The target is a MerR family DNA-binding transcriptional regulator from Alphaproteobacteria. Its binding site is mostly helical, with a stretch rich in lysine and arginine beside a patch of aliphatic and aromatic side chains.

Target sequence: MTYTITDLATEFGVTPRALRFYEEKGMLAPERRGQARLYSKRDRARLKLILNGRDVGLTLYEIRTILDLYDGDAEGTARQYRHALGIFRRRMEAVKKLRDEAEAQLAKLETACRDFEGRLSPKAPKDDSVKPVGSKHKTRAA

The starting design is a helical minibinder of 66 residues: ETRLERAIREVRSILEDFLASGPPGMVGFLALFSLAAFDGTPEEKEALRAAAREIEEEILRRAREQ

This is the structural model for those sequences.
């Protein structure tokens, strides 16, 4: 069974340009019949893997590495599972770092908001001072 | 078709296609990729995990009998 570029683009909700890009990167290998590209069942399964890897935040290089591991001498060996685990762990640490950086930035913004709010407070007695700090902050839960 | 039912169908499809083109022992590896990408509730993720395990076992059994 073979699939046209339109078949795969429609099925997976991707553009034909994306499919040509993956071919250019050696991740898909359609057969050419005249001007048409004919994708195999293997190409279709590889495309699903590419999209799943992208969805969890793997880089294109990491996804290609995993696809190449499968094409090697790999009957689900512990070596290949350890390699994939390493890729996922490294990506997880990178995402954790981004989270920590975002949390640090949020803390700086919260401090700035409190400082600006302090300048908006009148010099009335403290029980009359309405300082929207913390809980009254413009920050909303999403 | 629910999103869970679709996810189960897609897991089967990807595993069947790779069995036809590669070593059967990699089937479990590929199933884990599909589970990681699934954006479902914890209950749906557990159901998908169970279904994927059953599909993997079925596919590996067939490969050993051939």
């Amino acid at each position: 069974m073979t699939y046209t570029i339109t078949d795969l683009a429609t099925e997976f909700g991707v553009t034909p340009r994306a499919l040509r890009f993956y071919e250019e990167k050696g991740m898909l290998a359609p057969e050419r019949r005249g001007q048409a590209r004919l994708y195999s069942k293997r190409d279709r399964a590889r495309l699903k893997l590419i999209l799943n890897g992208r969805d969890v935040g793997l880089t294109l290089y990491e996804i290609r590495t995993i696809l190449d591991l499968y094409d090697g001498d790999a009957e689900g060996t512990a070596r290949q599972y350890r390699h994939a685990l390493g890729i996922f762990r490294r990506r997880m640490e990178a995402v954790k770092k981004l989270r920590d950086e975002a949390e640090a930035q949020l803390a700086k913004l919260e401090t700035a908001c409190r400082d600006f709010e302090g300048r908006l407070s009148p010099k009335a007695p403290k029980d009359d001072s309405v300082k929207p700090v913390g809980s009254k902050h413009k920050t909303r839960a999403a | 078709e629910t999103r869970l039912e679709r996810a189960i169908r897609e897991v089967r499809s990807i595993l069947e296609d790779f069995l036809a083109s590669g070593p059967p022992g990699m089937v479990g590896f590929l199933a884990l990729f599909s589970l990681a990408a699934f954006d479902g509730t914890p209950e749906e993720k557990e159901a998908l995990r169970a279904a994927a395990r059953e599909i993997e076992e079925e596919i590996l059994r067939r490969a050993r009998e051939q």

All structures and effects on binding described here are computed predictions, not laboratory measurements. Each round makes one or two changes to the reference, meaning the best design so far, and is judged against it.

## Round 1: Position 29

What does Phe29Ser do in the binder's second helix?

Prediction: Computed binding goes down. The binder's Phe29 rests against target Ile66, Tyr81 and Ala84 and has a backbone hydrogen bond to Tyr81. The serine variant cannot be placed reliably, but a small polar side chain probably leaves this hydrophobic patch poorly covered.

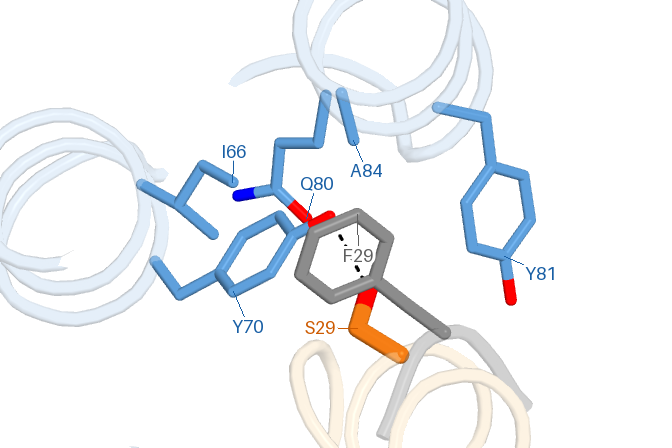
Phe29Ser, with the old side chain in gray, the new one in orange, and target Ile66, Tyr70, Gln80, Tyr81 and Ala84 in blue. Throughout, dashed lines are the polar contacts of just the one model drawn; the discussion ignores those that don't recur across predictions.

## Round 2: Position 10

How does Glu10His fare in the first helix?

Prediction: The variant is predicted to bind worse. The binder's Glu10 only grazes target Lys48, and histidine yields no dependable model of the complex. Losing a negative charge near a lysine may matter, though so faint a contact explains little.

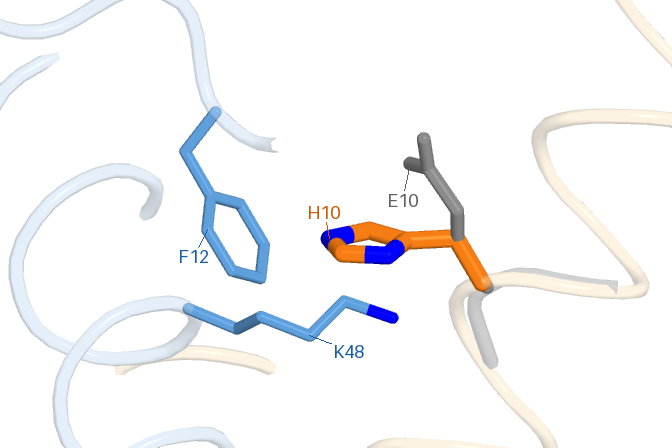
Glu10His, laid onto the earlier design's pose, near target Phe12 and Lys48.

## Round 3: Positions 23 and 29

What follows from Pro23Glu + Phe29Leu, in the loop and the second helix?

Prediction: Predicted binding is improved, and both changes enter the reference. Pro23 lies against target Tyr70 and Ala74. Glu23 keeps the Tyr70 contact, adds a backbone hydrogen bond to it and forms a salt bridge with target Arg42, despite the like charge of target Asp71 nearby.

Leu29 retains target Ile66 and Tyr81, trades Ala84 for Leu49, and lacks the backbone hydrogen bond in this model. Elsewhere, binder Ile14 and Asp17 gain contacts, while Met26 loses target Gln80. Charge pairing and a different hydrophobic fit could each help, so neither change can take the credit alone.

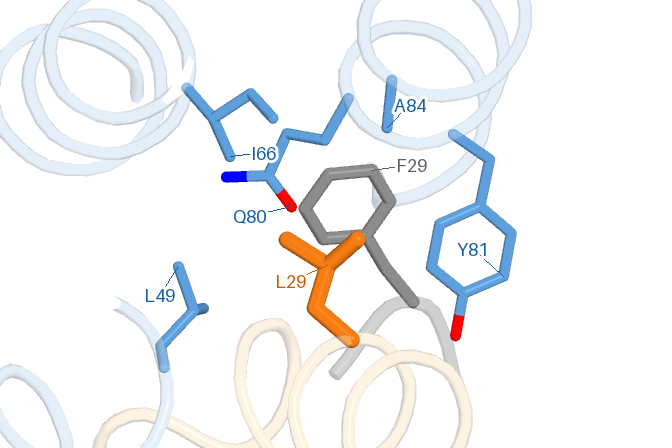
Phe29Leu among target Leu49, Ile66, Gln80, Tyr81 and Ala84.

## Round 4: Positions 31 and 50

What is the effect of Ala31Lys + Ala50Arg, in the second and third helices?

Prediction: Predicted affinity falls sharply. Neither alanine has a steady target contact, and the variant's placement is uncertain, so contacts do not explain the result. Long, positive side chains might disturb the binder's fold or be repelled by the basic site.

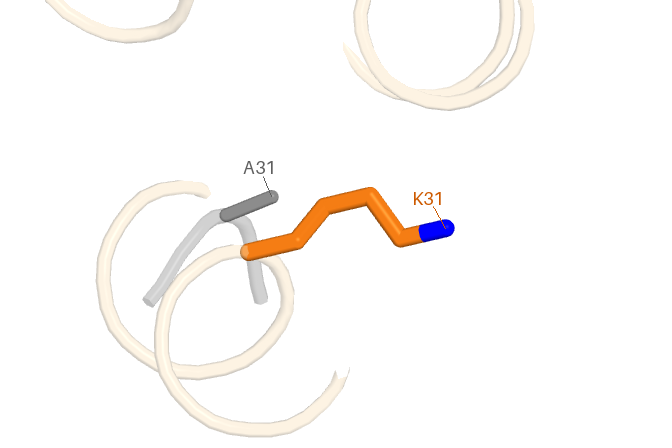
Ala31Lys, with no target residue close enough to be drawn.

## Round 5: Position 30

What happens with Leu30His in the second helix?

Prediction: Computed binding goes up by a large margin, and His30 is carried forward. Leu30 touches target Ala45 and Leu49, whereas histidine touches Lys48 and Leu49. Target Arg46 gains a contact with binder Phe18 and a salt bridge with Glu23, and binder Leu32 reaches target Tyr81. The first helix gives up contacts with target Tyr3, Phe12 and Tyr70. The flat, more polar ring may help by letting the whole interface settle differently.

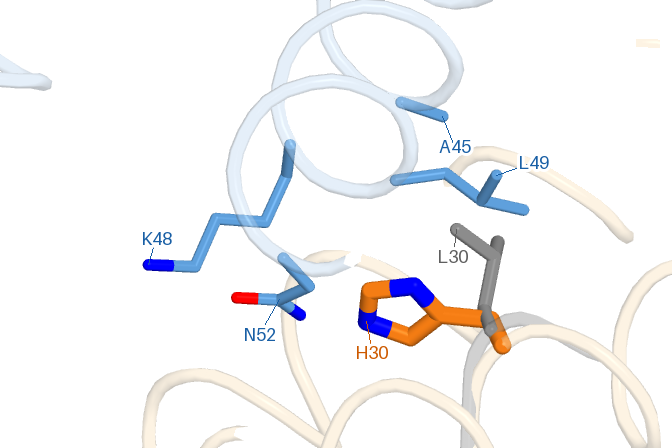
Leu30His beside target Ala45, Lys48, Leu49 and Asn52.

## Round 6: Positions 10 and 20

How does the design respond to Glu10Asp + Ala20Leu in the first helix?

Prediction: Predicted binding is reduced. In the current reference, Glu10 forms a salt bridge with target Lys48, but the shorter aspartate has no steady contact. Position 20 only brushes target Lys41 with either side chain, and contacts with target Gln80 and Asp55 disappear elsewhere. Insufficient reach at position 10 is a plausible cause, although the changes are not tested separately.

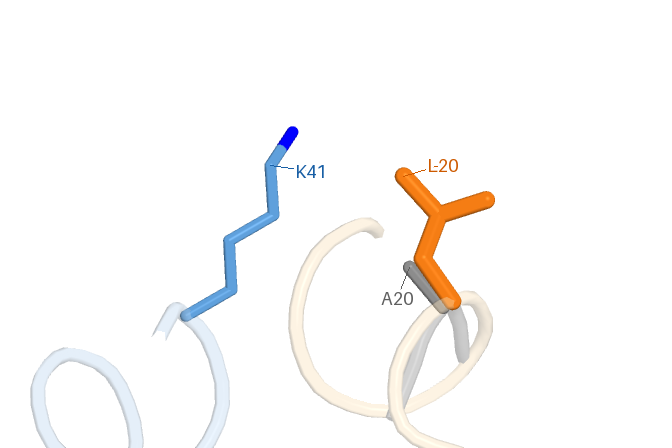
Ala20Leu near target Lys41.

## Round 7: Positions 22 and 29

What comes of Gly22Val + Leu29Asn?

Prediction: The predicted effect is strongly negative. Gly22, in the loop, hardly meets target Tyr70. Leu29 now sits against target Leu49, Ile66, Gln80 and Tyr81, with a backbone hydrogen bond to the last. No trustworthy arrangement emerges for the variant. A polar amide may suit this patch poorly, valine may strain the loop, or both.

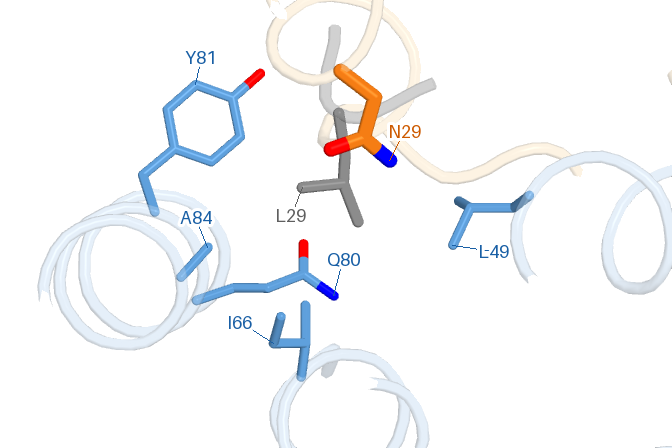
Leu29Asn, overlaid on the earlier design's pose, with target Leu49, Ile66, Gln80, Tyr81 and Ala84.

## Round 8: Position 29

What does Leu29Val do on its own?

Prediction: The design is predicted to bind much worse. Valine keeps target Tyr81 but loses Leu49, Ile66, Gln80 and the backbone hydrogen bond. Binder Phe18 and Glu23 also let go of target Arg46, amid other shifts. Being hydrophobic seems insufficient here: the side chain probably needs the reach of leucine or phenylalanine.

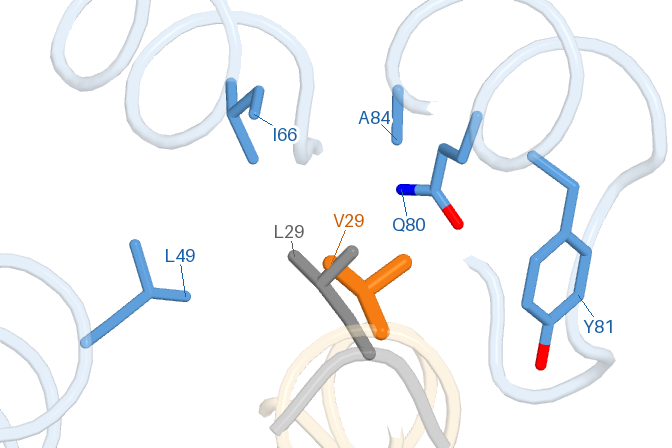
Leu29Val facing target Leu49, Ile66, Gln80, Tyr81 and Ala84.

## Round 9: Positions 22 and 37

How does Gly22Gln + Ala37Lys compare with the reference?

Prediction: Computed binding goes down steeply. Gly22 has only a glancing contact with target Tyr70, while Ala37, in the second helix, nestles against target Asn52 and Asp55. The variant's contacts cannot be read with confidence. Lysine could in principle pair with Asp55, but it may be too bulky, and losing the flexible loop glycine may also cost.

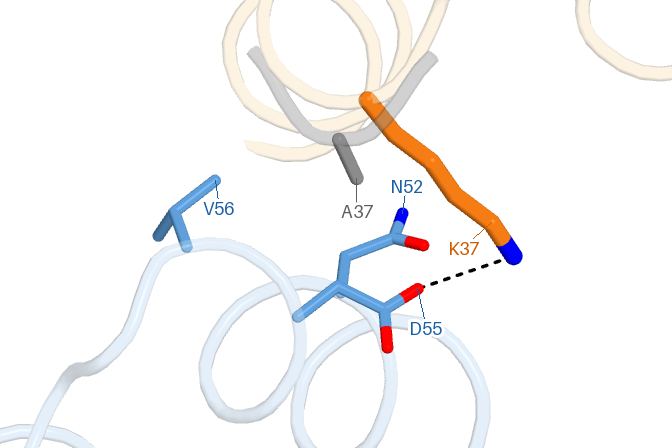
Ala37Lys beside target Asn52, Asp55 and Val56.

## Round 10: Position 37

What about Ala37Tyr alone?

Prediction: Predicted binding is greatly reduced. Alanine's fit against target Asn52 and Asp55 gives way to a complex that cannot be modelled with any certainty. This change isolates position 37, and suggests that a space suited to a methyl group cannot take an aromatic ring.

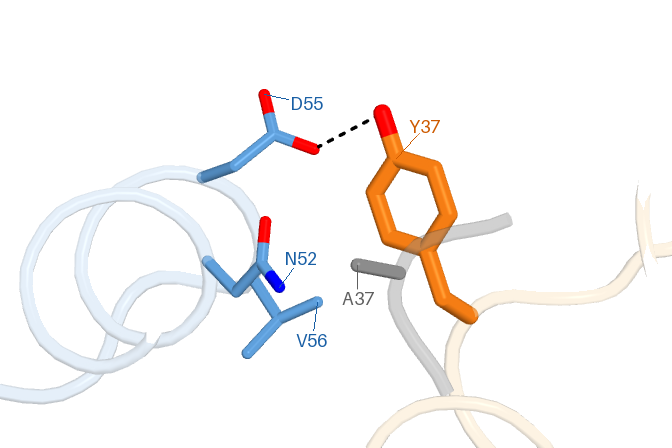
Ala37Tyr with target Asn52, Asp55 and Val56.

## Round 11: Position 32

What results from Leu32Arg in the second helix?

Prediction: Predicted affinity falls markedly. Leu32 leans on target Tyr81, which arginine scarcely touches. Binder Leu29 also loses its backbone hydrogen bond to that tyrosine, although contacts with target Ile66 and Leu67 appear elsewhere. The charged side chain probably unsettles the packing around Tyr81.

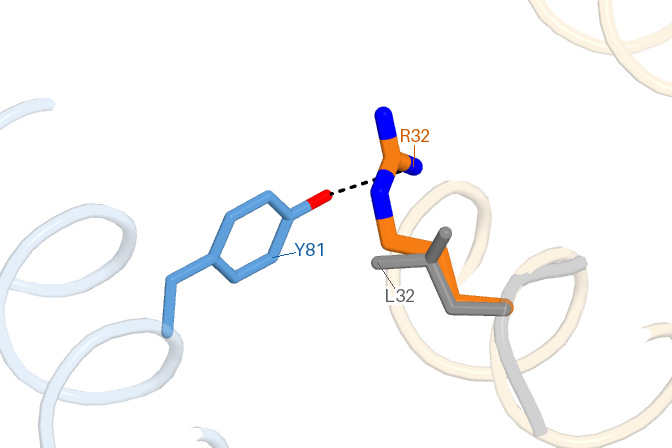
Leu32Arg next to target Tyr81.

## Round 12: Position 25

How does Gly25Leu play out, early in the second helix?

Prediction: The variant is predicted to bind far worse. Gly25 makes a backbone hydrogen bond to target Tyr70, which leucine replaces with packing against target Tyr70 and Thr77. Binder Glu23 loses its Tyr70 contact and its salt bridge to target Arg46. Glycine seems to allow a close approach that a large side chain obstructs.

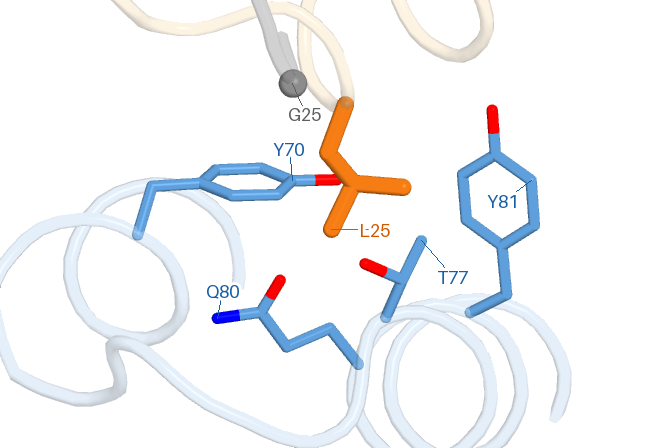
Gly25Leu among target Tyr70, Thr77, Gln80 and Tyr81.

## Round 13: Position 34

What is the effect of Ser34Asn in the second helix?

Prediction: Computed binding goes down a long way. Both side chains hydrogen bond to target Asn52. With asparagine, binder Phe33 gains target Ile66, but Ala37 loses target Asp55 and Glu23 loses its bridge to target Arg46. The local bond does not explain the drop, so perhaps the larger amide shifts the helix.

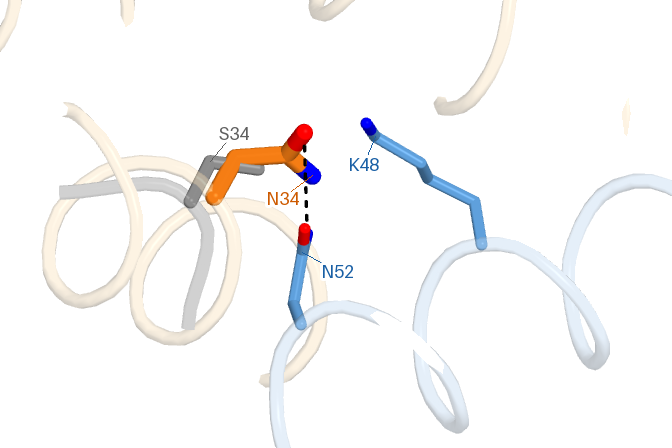
Ser34Asn near target Lys48 and Asn52.

## Round 14: Position 37

Where does Ala37Arg lead?

Prediction: The predicted effect is heavily negative. Ala37 touches target Asn52 and Asp55, whereas the arginine variant finds no convincing placement, despite the acidic partner on offer. Together with the tyrosine and lysine variants, this points to a size limit at position 37.

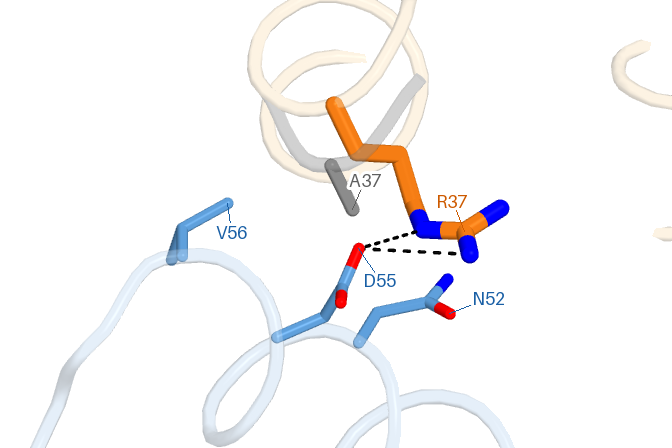
Ala37Arg alongside target Asn52, Asp55 and Val56.

## Round 15: Position 24

What does Pro24Ala do at the start of the second helix?

Prediction: Predicted affinity rises, and Ala24 joins the reference. Proline only skims target Tyr70, alanine has no steady target contact, and binder Leu32 loses its contact with target Tyr81. These contacts do not account for the gain. Alanine may give the neighbouring loop more freedom to settle.

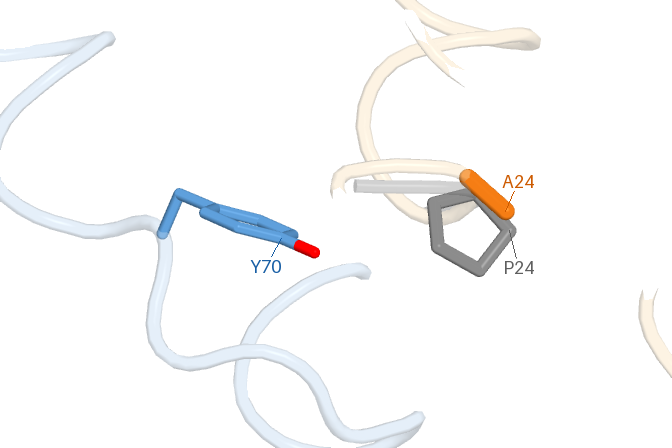
Pro24Ala near target Tyr70.

## Round 16: Position 15

How does Leu15Ala fare in the first helix?

Prediction: The design is predicted to bind better and becomes the reference. Neither side chain touches the target steadily. Elsewhere, binder Phe18 gains target Leu49 and Leu32 regains target Tyr81, while His30 loses target Lys48 and Leu49. The effect is presumably indirect, perhaps through the way the binder's helices fit together.

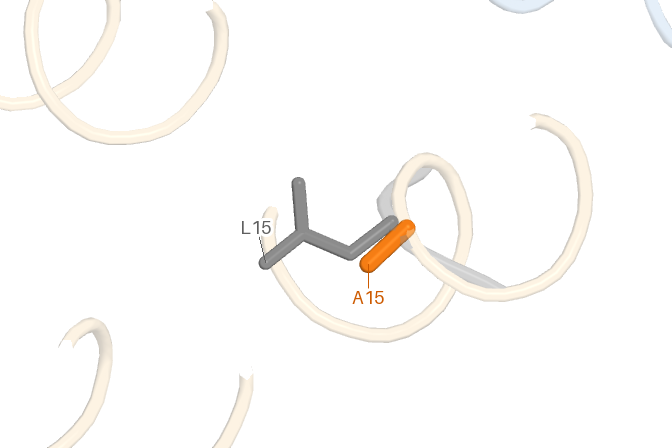
Leu15Ala, with no target residue near enough to show.

## Round 17: Position 33

What happens with Phe33Ser in the second helix?

Prediction: Predicted binding is reduced. The ring of Phe33 lies among target Leu49, Asn52, Gly53, Leu58, Ile66 and Phe88. Serine keeps only Asn52, to which it hydrogen bonds, and binder Leu29 loses its hold on target Tyr81. The new polar bond apparently cannot repay the loss of a filled hydrophobic pocket.

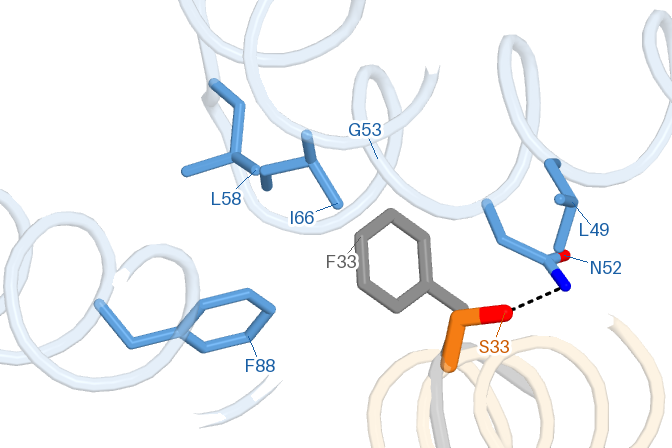
Phe33Ser among target Leu49, Asn52, Gly53, Leu58, Ile66 and Phe88.

## Round 18: Position 14

What follows from Ile14Glu in the first helix?

Prediction: Predicted affinity falls substantially. Ile14 lies against target Arg44, Ala45 and Lys48. Glutamate forms salt bridges with Arg44 and Lys48, but binder Ser13 and Asp17 lose their bonds to Arg44, and Phe18 loses target Leu49. The new charge seems to compete with existing partners while removing useful nonpolar surface.

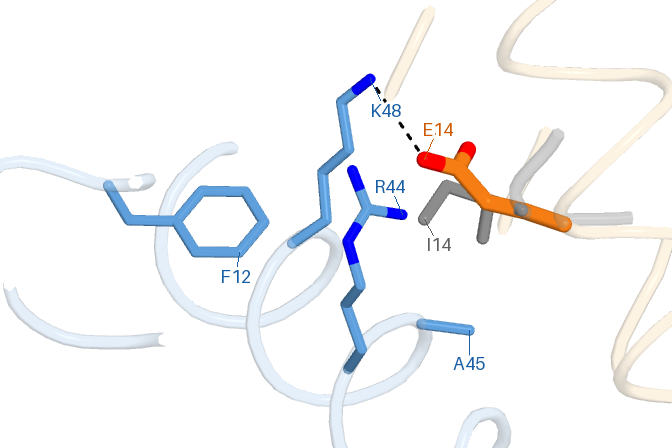
Ile14Glu with target Phe12, Arg44, Ala45 and Lys48.

## What the target wants

The best design overall is the one from round 16, carrying Leu15Ala + Pro23Glu + Pro24Ala + Phe29Leu + Leu30His. It is predicted to bind far better than the start, and its interface is modelled with confidence.

Final sequence: ETRLERAIREVRSIAEDFLASGEAGMVGLHALFSLAAFDGTPEEKEALRAAAREIEEEILRRAREQ

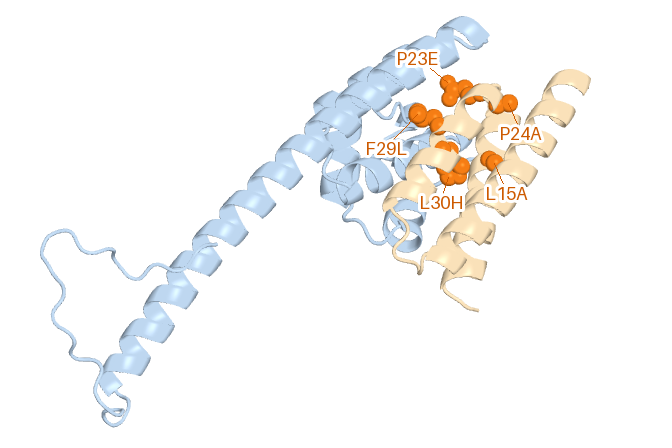
The whole final complex, with the target in pale blue, the binder in pale orange, and side chains that differ from the start as orange spheres.

Along the target's basic stretch, the predictions favor acidic and polar binder residues around a nonpolar centre. Glu10 pairs with target Lys48, Ser13 and Asp17 with target Arg44, and Glu23 with target Arg42 and Arg46. Between them, Ile14 and Phe18 cover target Ala45.

At the hydrophobic patch, they favor nonpolar side chains with enough reach: leucine at binder positions 29 and 32 and phenylalanine at 33. Where the second helix runs close to the target, they favor small residues, with Gly25 at target Tyr70 and Ser34 and Ala37 at target Asn52. The binder's His30, Ala15 and Ala24 each improve predicted binding yet have no steady target contact in the final model, so their benefit may be indirect.

The predictions argue against short or polar side chains at binder positions 29 and 33, added bulk at 25, 34 and 37, glutamate at 14 and arginine at 32. Replacing Gly22 or adding positive charge at 31 and 50 also looks unfavorable, though that evidence comes only from paired changes.